Biochemist: How does an antibody grip a surface where greasy side chains lie among charged ones? That is the problem on this cyanovirin-N domain-containing protein from Claviceps: covering nonpolar groups pays, but taking water away from a charge usually costs something unless it finds a partner.

The target sequence is: MYALSLLALLLPLVAADTHNWCTCKSWTKGGDWGVNQQLSYFVCVVDYKGVAKFNPHNHLCERLDGFQFDGDTWEGHCKAAGMGYFPIKPDGTMDISGYPLRVDAALGSC

The starting antibody Fv is: VH: QITLKESGPTLVKPTQTLTLTCTFSGFSFDDIIVKVSWIRQPPGKALEWLALIFANGDTINNPSLKSRLTVTKDTSKNQVVLTMTNMDPVDTATYYCARSDIFLLFDYWGQGTLVTVSS VL: DIQMTQSPSSLSTSVGDRVTITCRASQGIRGGLAWYQQKPGKAPKLLIYEASTLQSGVASRFSGSGSGTDFTFTISSLQPEDVATYFCQQYYGFPATFGQGTKLEIK

Computed backbone of the complex, before any changes:
């Protein structure tokens, strides 16, 4: 490994974007981009169990103490789940009675 | 490098419970949106998806086998365990574990283990 | 369940030939189809997903096409190392379901 690789690490570091809350946006052919509450709920409850909690009043996934969202990581979860997710029932469990929900594209918004 | 390997008994008697362990490396339930599934292939037949476990521990079973299957994980050991009750000769198959990020798209598989169910 | 019908069940052809394998879904699955390769005694390997997207690290001689119910997998120029069983799988519906496979041999 070149010493020049270590010198590149001496450049000013941009602080990683961290956030107190996030939501998923999605798009399906024939529609517009918008907040997808079901997708956001799924990602929050399934992928962020124990570190975040879904707020049903504003439809955001909100951090718990000791956690901060990385926006790019959250967006990765939205995109992966958008290829197949389930509605979350009021008791916090997945509703697998039907086909998985899918969207044509997804983004994170924190 | 991502790898998965199935281990457990190769011979089981009818009515017994099968327990298989999937041990994996190169990924962890802690750091990514990962799912691990169990899939089987009876001799001369198509593959059949059995069950899936999410990183949070939630599971989904194939409805055709729902009451017979239990899937658990041990995150610290990088293991997923399949338990299948009341084995029958028709359950003779090669059993695979597989990883996915996208739901039910299996990007890495184990080599499989043959389980024979007979007296 | 969505049934996947794959054909042919076996195929024997020469190095350098073009290979075509088809997969048909019993109902529409849009583009939610994958193709896998499995060599004897080896783990299955994902080649193609979303019907036509080549998985990272997979040789460009492999390709896929189709949408809805009818899908095609192609090897543009068969190589000796391509001897394997190939199978399709849909992941659009639930549960996931697989074709029976096509055993590909040389000669």
């Amino acid at each position: 490994m070149y010493a020049l690789s270590l010198l590149a690490l001496l450049l000013p570091l941009v602080a990683a974007d961290t956030h107190n809350w996030c939501t998923c946006k999605s798009w399906t052919k024939g529609g517009d981009w918008g907040v997808n509450q079901q997708l956001s709920y799924f990602v929050c409850v399934v992928d962020y169990k124990g570190v975040a909690k879904f707020n049903p009043h504003n439809h955001l996934c909100e951090r718990l103490d000791g956690f901060q969202f990385d926006g790019d990581t959250w967006e990765g979860h939205c995109k992966a789940a958008g290829m197949g997710y389930f509605p979350i029932k009021p008791d916090g469990t997945m509703d697998i009675s039907g086909y998985p929900l899918r969207v044509d594209a997804a983004l994170g918004s924190c | 490098q991502i790898t998965l390997k199935e281990s457990g008994p190769t011979l089981v008697k009818p009515t017994q419970t099968l327990t298989l362990t999937c041990t994996f490396s190169g990924f962890s339930f802690d750091d990514i949106i990962v799912k691990v599934s169990w899939i089987r292939q009876p001799p001369g037949k198509a593959l059949e998806w059995l069950a899936l476990i999410f990183a949070n521990g939630d599971t989904i079973n194939n409805p055709s086998l729902k009451s017979r299957l239990t899937v658990t994980k041990d995150t610290s050991k990088n293991q997923v365990v399949l338990t299948m009750t009341n084995m029958d000769p028709v359950d003779t198959a090669t059993y695979y574990c597989a990883r996915s990020d996208i739901f039910l798209l299996f990007d890495y598989w184990g080599q499989g283990t043959l389980v024979t169910v007979s007296s | 369940d969505i049934q996947m019908t794959q054909s042919p069940s076996s195929l024997s052809t020469s190095v350098g030939d073009r290979v075509t394998i088809t997969c048909r879904a019993s109902q529409g699955i849009r583009g939610g189809l994958a193709w896998y390769q499995q060599k004897p005694g080896k783990a299955p390997k994902l080649l193609i997903y979303e019907a036509s997207t080549l998985q990272s690290g997979v040789a460009s001689r492999f390709s896929g096409s189709g949408s809805g119910t009818d899908f095609t997998f192609t090897i543009s120029s068969l190589q000796p190392e391509d001897v394997a069983t190939y199978f399709c799988q849909q992941y659009y519906g639930f549960p996931a379901t697989f074709g029976q496979g096509t055993k590909l041999e040389i000669k």

Structural biologist: Every structure and effect here comes from a computer's assessment of a predicted interface, not from measurement. Numbering runs sequentially along each chain. I call antibody residues heavy or light, and the others belong to the target. Each candidate is compared with the current lead, initially the starting design.

Biochemist: Can you tell me whether light G93I improves or worsens predicted binding?

Structural biologist: It worsens it in the prediction, so glycine stays. Light G93, in CDR-L3, only grazes target Y99, P100 and R102. The isoleucine candidate cannot be placed reliably, so I can only suggest that a branched side chain crowds this spot or strains the loop.

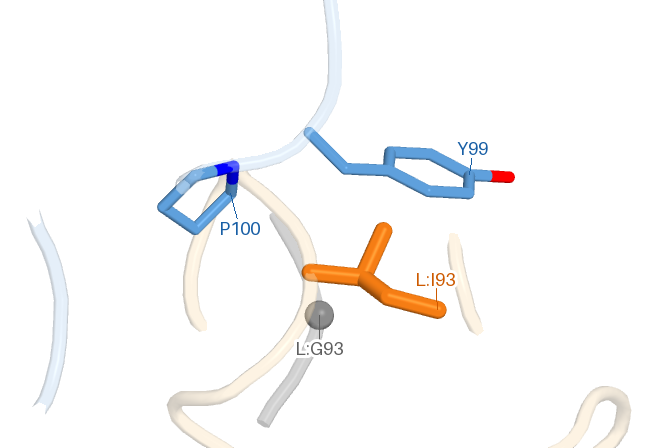
Light G93I beside target Y99 and P100, with the old side chain in gray, the new one in orange and target residues in blue. Only one of the repeated predictions is pictured each time, with dashes for its possible hydrogen bonds; the description keeps to bonds found in a majority of the models.

Biochemist: Does heavy F54L tend to improve or spoil modelled binding?

Structural biologist: It is predicted to spoil it badly, and the current lead stands. Heavy F54, in CDR-H2, rests against target F42, V46 and M94. With leucine there is no trustworthy arrangement to inspect. Since leucine is also nonpolar, this patch probably needs the reach or flat face of a ring.

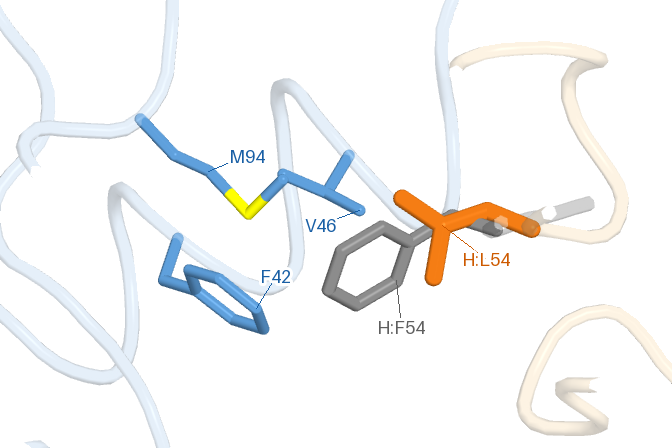
Heavy F54L with target F42, V46 and M94.

Biochemist: Does light F94L weaken predicted binding?

Structural biologist: No, it is predicted to strengthen it, and this candidate becomes the current lead. Light F94, in CDR-L3, lies against target F86 and P100, whereas leucine keeps only F86. The smaller side chain may settle more comfortably, but the contacts alone do not explain the gain.

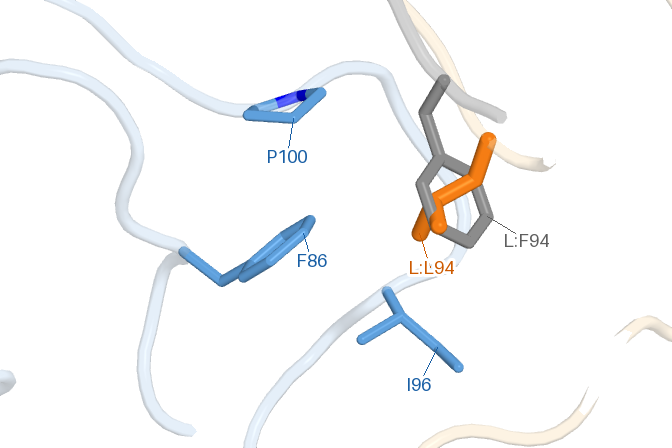
Light F94L with target F86, I96 and P100.

Biochemist: Would you expect heavy I60L to bind less well than the current lead?

Structural biologist: Yes, weaker binding is expected, so isoleucine stays. Heavy I60, in CDR-H2, meets target M94 and I96, while leucine retains just I96. The side chains are the same size but branch at different carbons, which suggests that shape matters here.

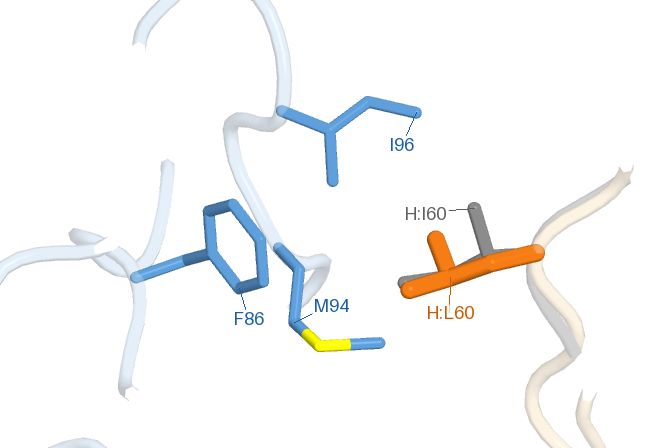
Heavy I60L with target F86, M94 and I96.

Biochemist: How does heavy F54Y affect the computed favorability of binding?

Structural biologist: Computed favorability goes up, and the mutation joins light F94L in the current lead. Just before this change, heavy F54 contacts target V46 and M94; tyrosine reaches F42 as well. Elsewhere, light I2 meets target Y99, light R30 leans on R102, and light E50 forms a salt bridge with R102, while the backbones of light Y91 and Y92 lose their hydrogen bonds to that arginine. The benefit could come from fuller coverage of the nonpolar patch, the wider rearrangement, or both.

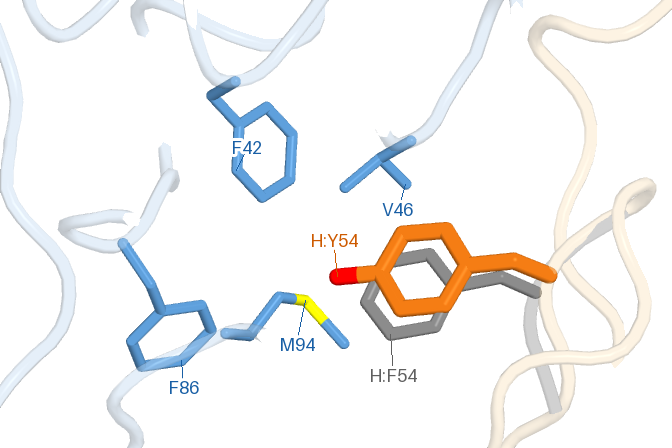
Heavy F54Y with target F42, V46, F86 and M94.

Biochemist: Is heavy Y54M predicted to improve or worsen binding?

Structural biologist: Predicted binding is far worse, so tyrosine remains. Its ring covers target F42, V46 and M94, whereas the methionine candidate has no dependable placement. Taken with the leucine result, this points to a preference for an aromatic ring, which a flexible nonpolar chain apparently cannot replace.

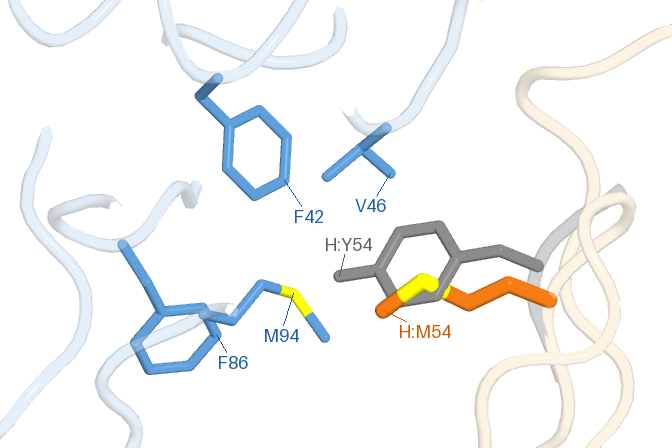
Heavy Y54M with target F42, V46, F86 and M94.

Biochemist: And does light G93E tend to help or spoil modelled binding?

Structural biologist: It tends to spoil it in the model and is not kept. Glutamate presses against target Y99 and P100, which glycine only brushes. Across the interface, though, heavy I32 loses target D47 and H77, and heavy I33 loses A80. Filling this space may shift the antibody at the heavy chain's expense.

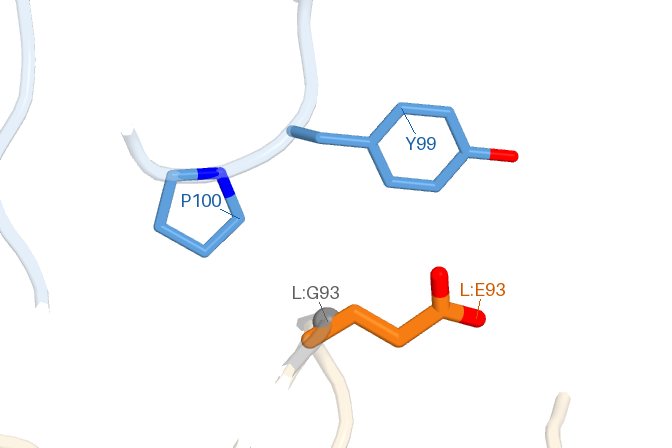
Light G93E with target Y99 and P100.

Biochemist: Is light Q27F expected to weaken binding?

Structural biologist: No, predicted binding looks about the same, and the current lead keeps glutamine. Light Q27, in CDR-L1, both touches target Y99 and hydrogen bonds to it. Phenylalanine keeps the contact without the bond. Either that bond is worth little, or contact between the rings makes up for it.

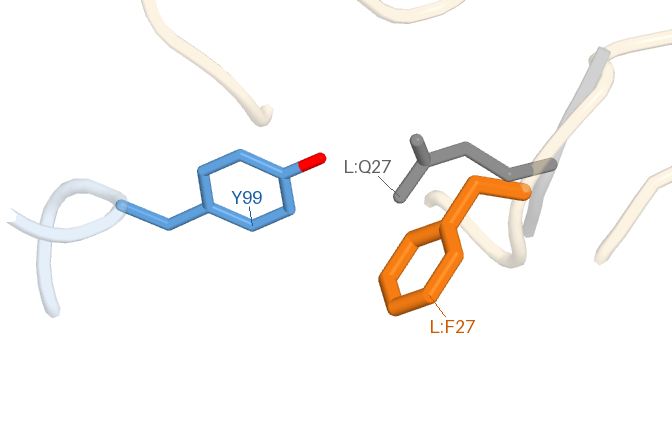
Light Q27F with target Y99.

Biochemist: Would you anticipate weaker binding from light R30K than from the current lead?

Structural biologist: No, comparable binding is expected, and arginine stays. Light R30, in CDR-L1, lies along target R102 and forms a salt bridge with D104. Lysine merely skims R102 and makes no bridge. That particular pairing therefore seems dispensable, at least when a long, positive side chain remains.

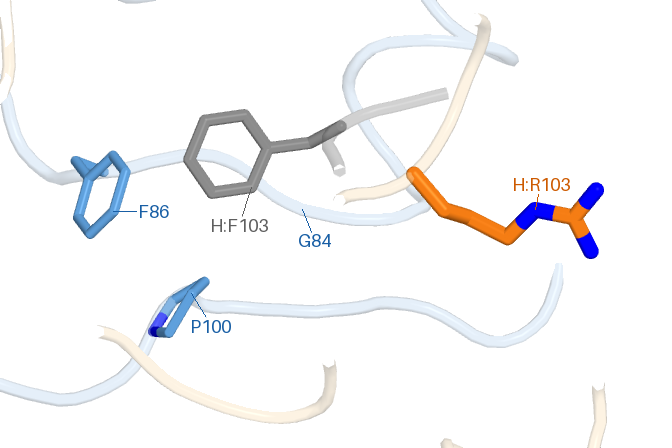
Biochemist: What does light R30Y do to the computed favorability of binding?

Structural biologist: Before that, heavy F103R needs its place, since it comes just ahead of the lysine candidate and starts from the same lead. Its predicted binding is far weaker, so phenylalanine stays. Heavy F103, in CDR-H3, nestles against target G84, F86 and P100. Arginine gives no reliable complex, plausibly because it brings a charge into a nonpolar patch with nothing to balance it.

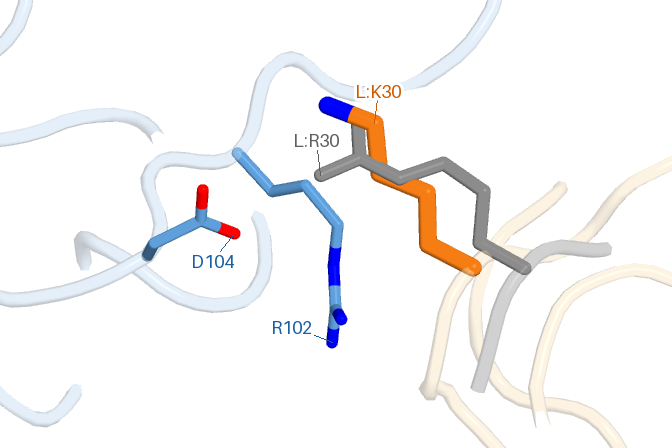
Light R30K with target R102 and D104.

Biochemist: And light R30Y, then?

Structural biologist: Computed favorability drops sharply, and the current lead is unchanged. Tyrosine gives up arginine's contacts with target R102 and D104 and finds no stable replacement. Light I2 also loses target Y99, and light E50 loses its bridge to R102, although the backbones of light Y91 and Y92 regain their hydrogen bonds to it. Given that lysine is tolerated, losing the charge while adding a rigid ring may be the trouble.

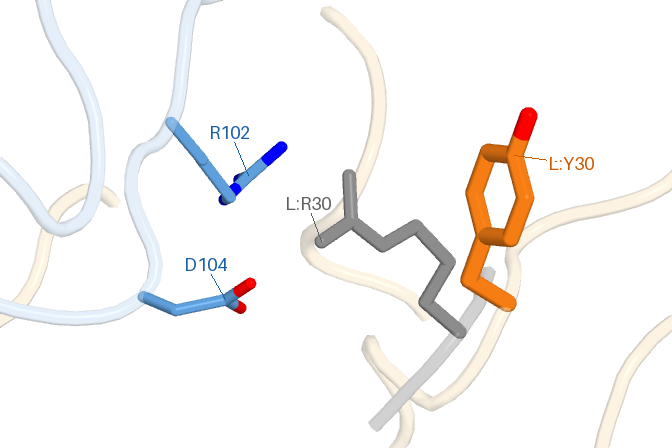
Light R30Y with target R102 and D104.

Biochemist: Does light R30G tend to improve or spoil predicted binding?

Structural biologist: It is predicted to spoil it, though less severely than tyrosine, and arginine is retained. Glycine makes no lasting contact with target R102 or D104, and light I2 again slips off Y99. No bulk is added here, which supports the idea that a long, positive side chain is useful in itself.

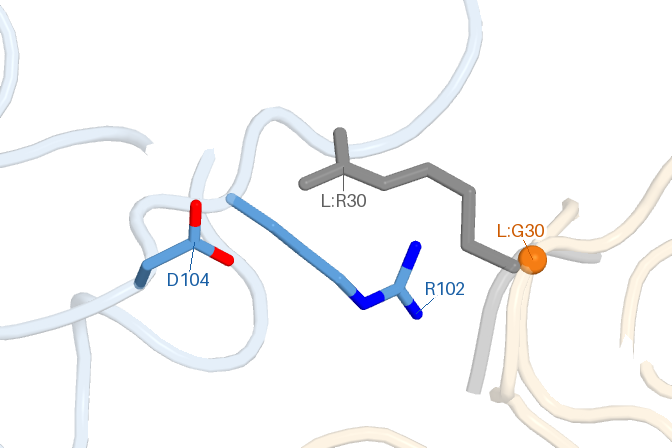
Light R30G with target R102 and D104.

Biochemist: Does light G93F weaken modelled binding?

Structural biologist: Yes, modelled binding is weaker, so glycine stays. Where glycine grazes target Y99 and P100, phenylalanine sits against Y99, but light I2 and Q27 lose their hold on that residue, including the glutamine's hydrogen bond. The backbone bonds from light Y91 and Y92 to target R102 return without rescuing the candidate. As with isoleucine and glutamate, I suspect that this position needs glycine's small size or backbone freedom.

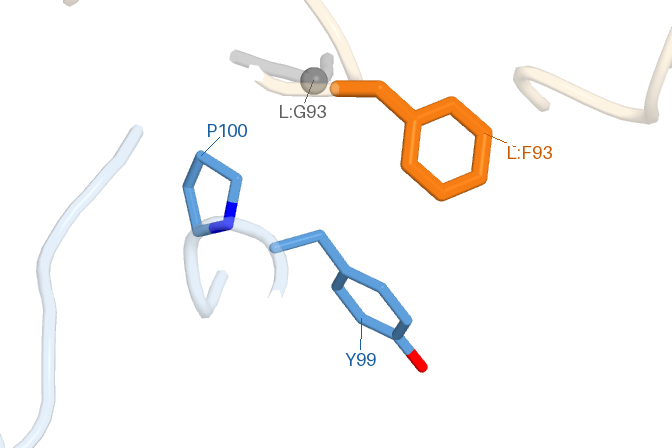
Light G93F with target Y99 and P100.

Biochemist: Would you expect heavy D101L to bind less well than the current lead?

Structural biologist: No, better binding is expected, and the mutation is carried forward. At this CDR-H3 position, aspartate and leucine alike scarcely reach target A80. The new contacts arise elsewhere: heavy I102 settles against A80, and light L94 against P100. The effect looks indirect, perhaps because removing a charge near a nonpolar surface lets the loop seat better.

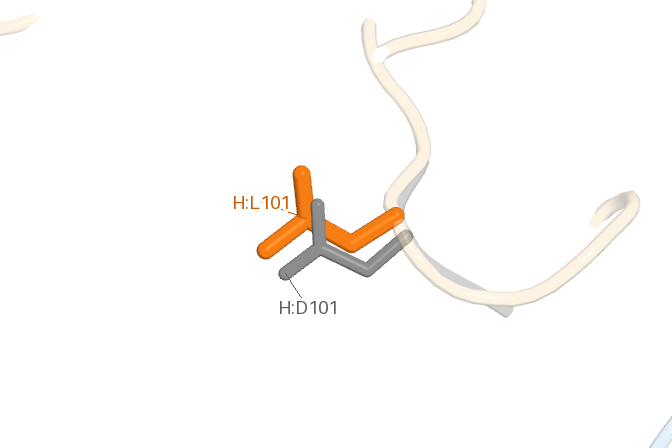
Heavy D101L, with no target residue close enough to be drawn.

Biochemist: How is the predicted favorability of binding affected by light G32Q?

Structural biologist: It goes down in the prediction, so the current lead stands. Light G32, in CDR-L1, hardly meets target R102, while glutamine lies against it and adds a hydrogen bond. However, heavy I102 loses target A80, and light I2 and Q27 no longer rest against Y99. The new bond seems to come at the price of the surrounding fit.

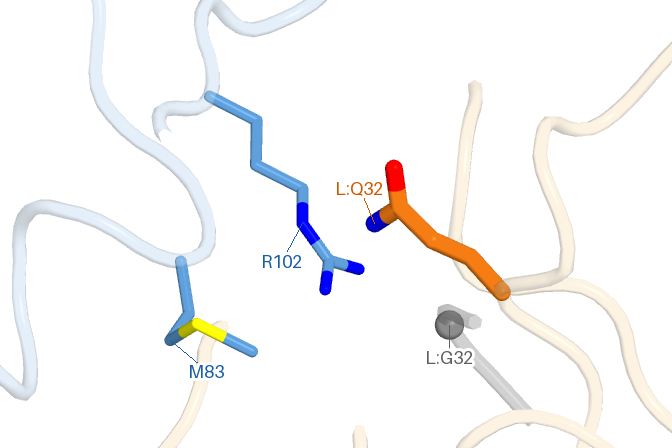
Light G32Q with target M83 and R102.

Biochemist: Can you tell me whether heavy I32L improves or worsens computed binding?

Structural biologist: Computed binding improves, making this candidate the current lead. Heavy I32, in CDR-H1, contacts target D47, Y48 and H77; leucine keeps D47 and Y48 but lets go of H77. Moving the branch away from the backbone might ease the fit, though the contacts offer no clear explanation.

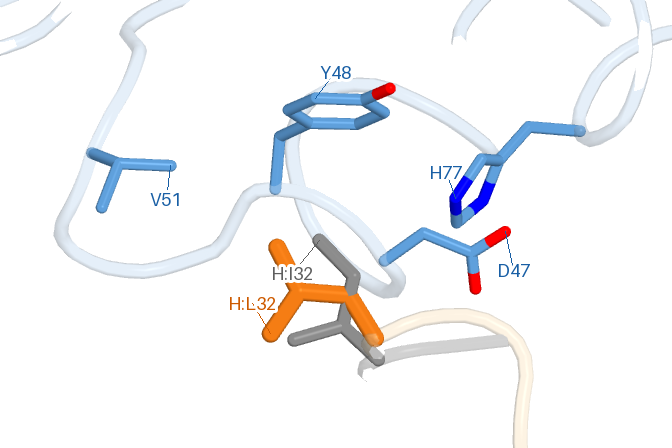
Heavy I32L with target D47, Y48, V51 and H77.

Biochemist: Does heavy L32Y tend to help or spoil predicted binding?

Structural biologist: It is predicted to spoil it, so leucine stays. Tyrosine holds on to target D47 but loses Y48, and heavy N56 loses its hydrogen bond to the backbone of target V46. The ring may be too bulky to sit here without disturbing neighboring CDR-H2.

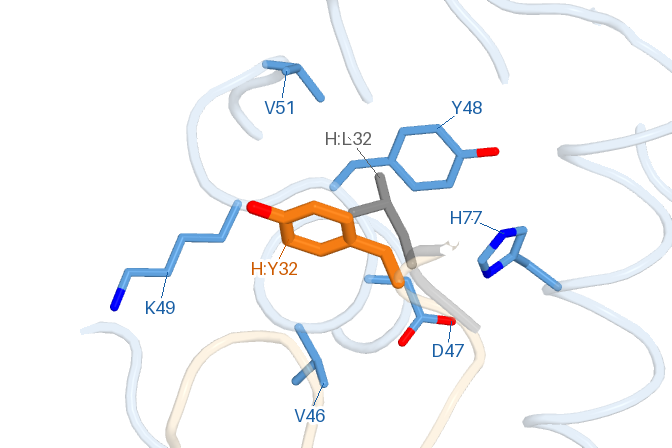
Heavy L32Y with target V46, D47, Y48, K49, V51 and H77.

Biochemist: Which candidate ranks highest overall?

Structural biologist: The one combining heavy I32L/F54Y/D101L with light F94L. It ranks far above the starting design, and its interface is predicted with confidence.

Its sequence is: VH: QITLKESGPTLVKPTQTLTLTCTFSGFSFDDLIVKVSWIRQPPGKALEWLALIYANGDTINNPSLKSRLTVTKDTSKNQVVLTMTNMDPVDTATYYCARSLIFLLFDYWGQGTLVTVSS VL: DIQMTQSPSSLSTSVGDRVTITCRASQGIRGGLAWYQQKPGKAPKLLIYEASTLQSGVASRFSGSGSGTDFTFTISSLQPEDVATYFCQQYYGLPATFGQGTKLEIK

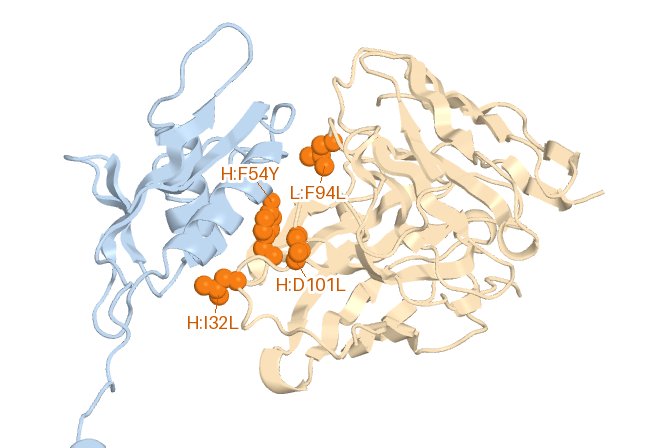
The whole final complex, with the target in pale blue, the antibody in pale orange and the side chains that differ from the start as orange spheres.

Biochemist: So what does this target want from a binder?

Structural biologist: The predictions favor a well-fitted nonpolar center. That means aromatic rings at heavy 54, preferably tyrosine, against target F42, V46 and M94, and at heavy 103, against G84, F86 and P100. Around them, they favor isoleucine at heavy 60 by target M94 and I96, leucine at heavy 32 by D47 and Y48, leucine at light 94 by F86, and leucine over aspartate at heavy 101.

At the charged edge, they favor arginine or lysine at light 30, near target R102 and D104, while light 27 accepts glutamine or phenylalanine beside Y99. The final model also has salt bridges from light E50 to target R102 and from heavy D58 to K49, plus the heavy N56 hydrogen bond, though no candidate tests those positions directly.

The predictions argue against replacing the glycines at light 32 and 93, putting leucine or methionine at heavy 54, bringing arginine into heavy 103, removing the charge at light 30, or enlarging heavy 32 to tyrosine. A new local contact seems to help only if the rest of the interface still fits.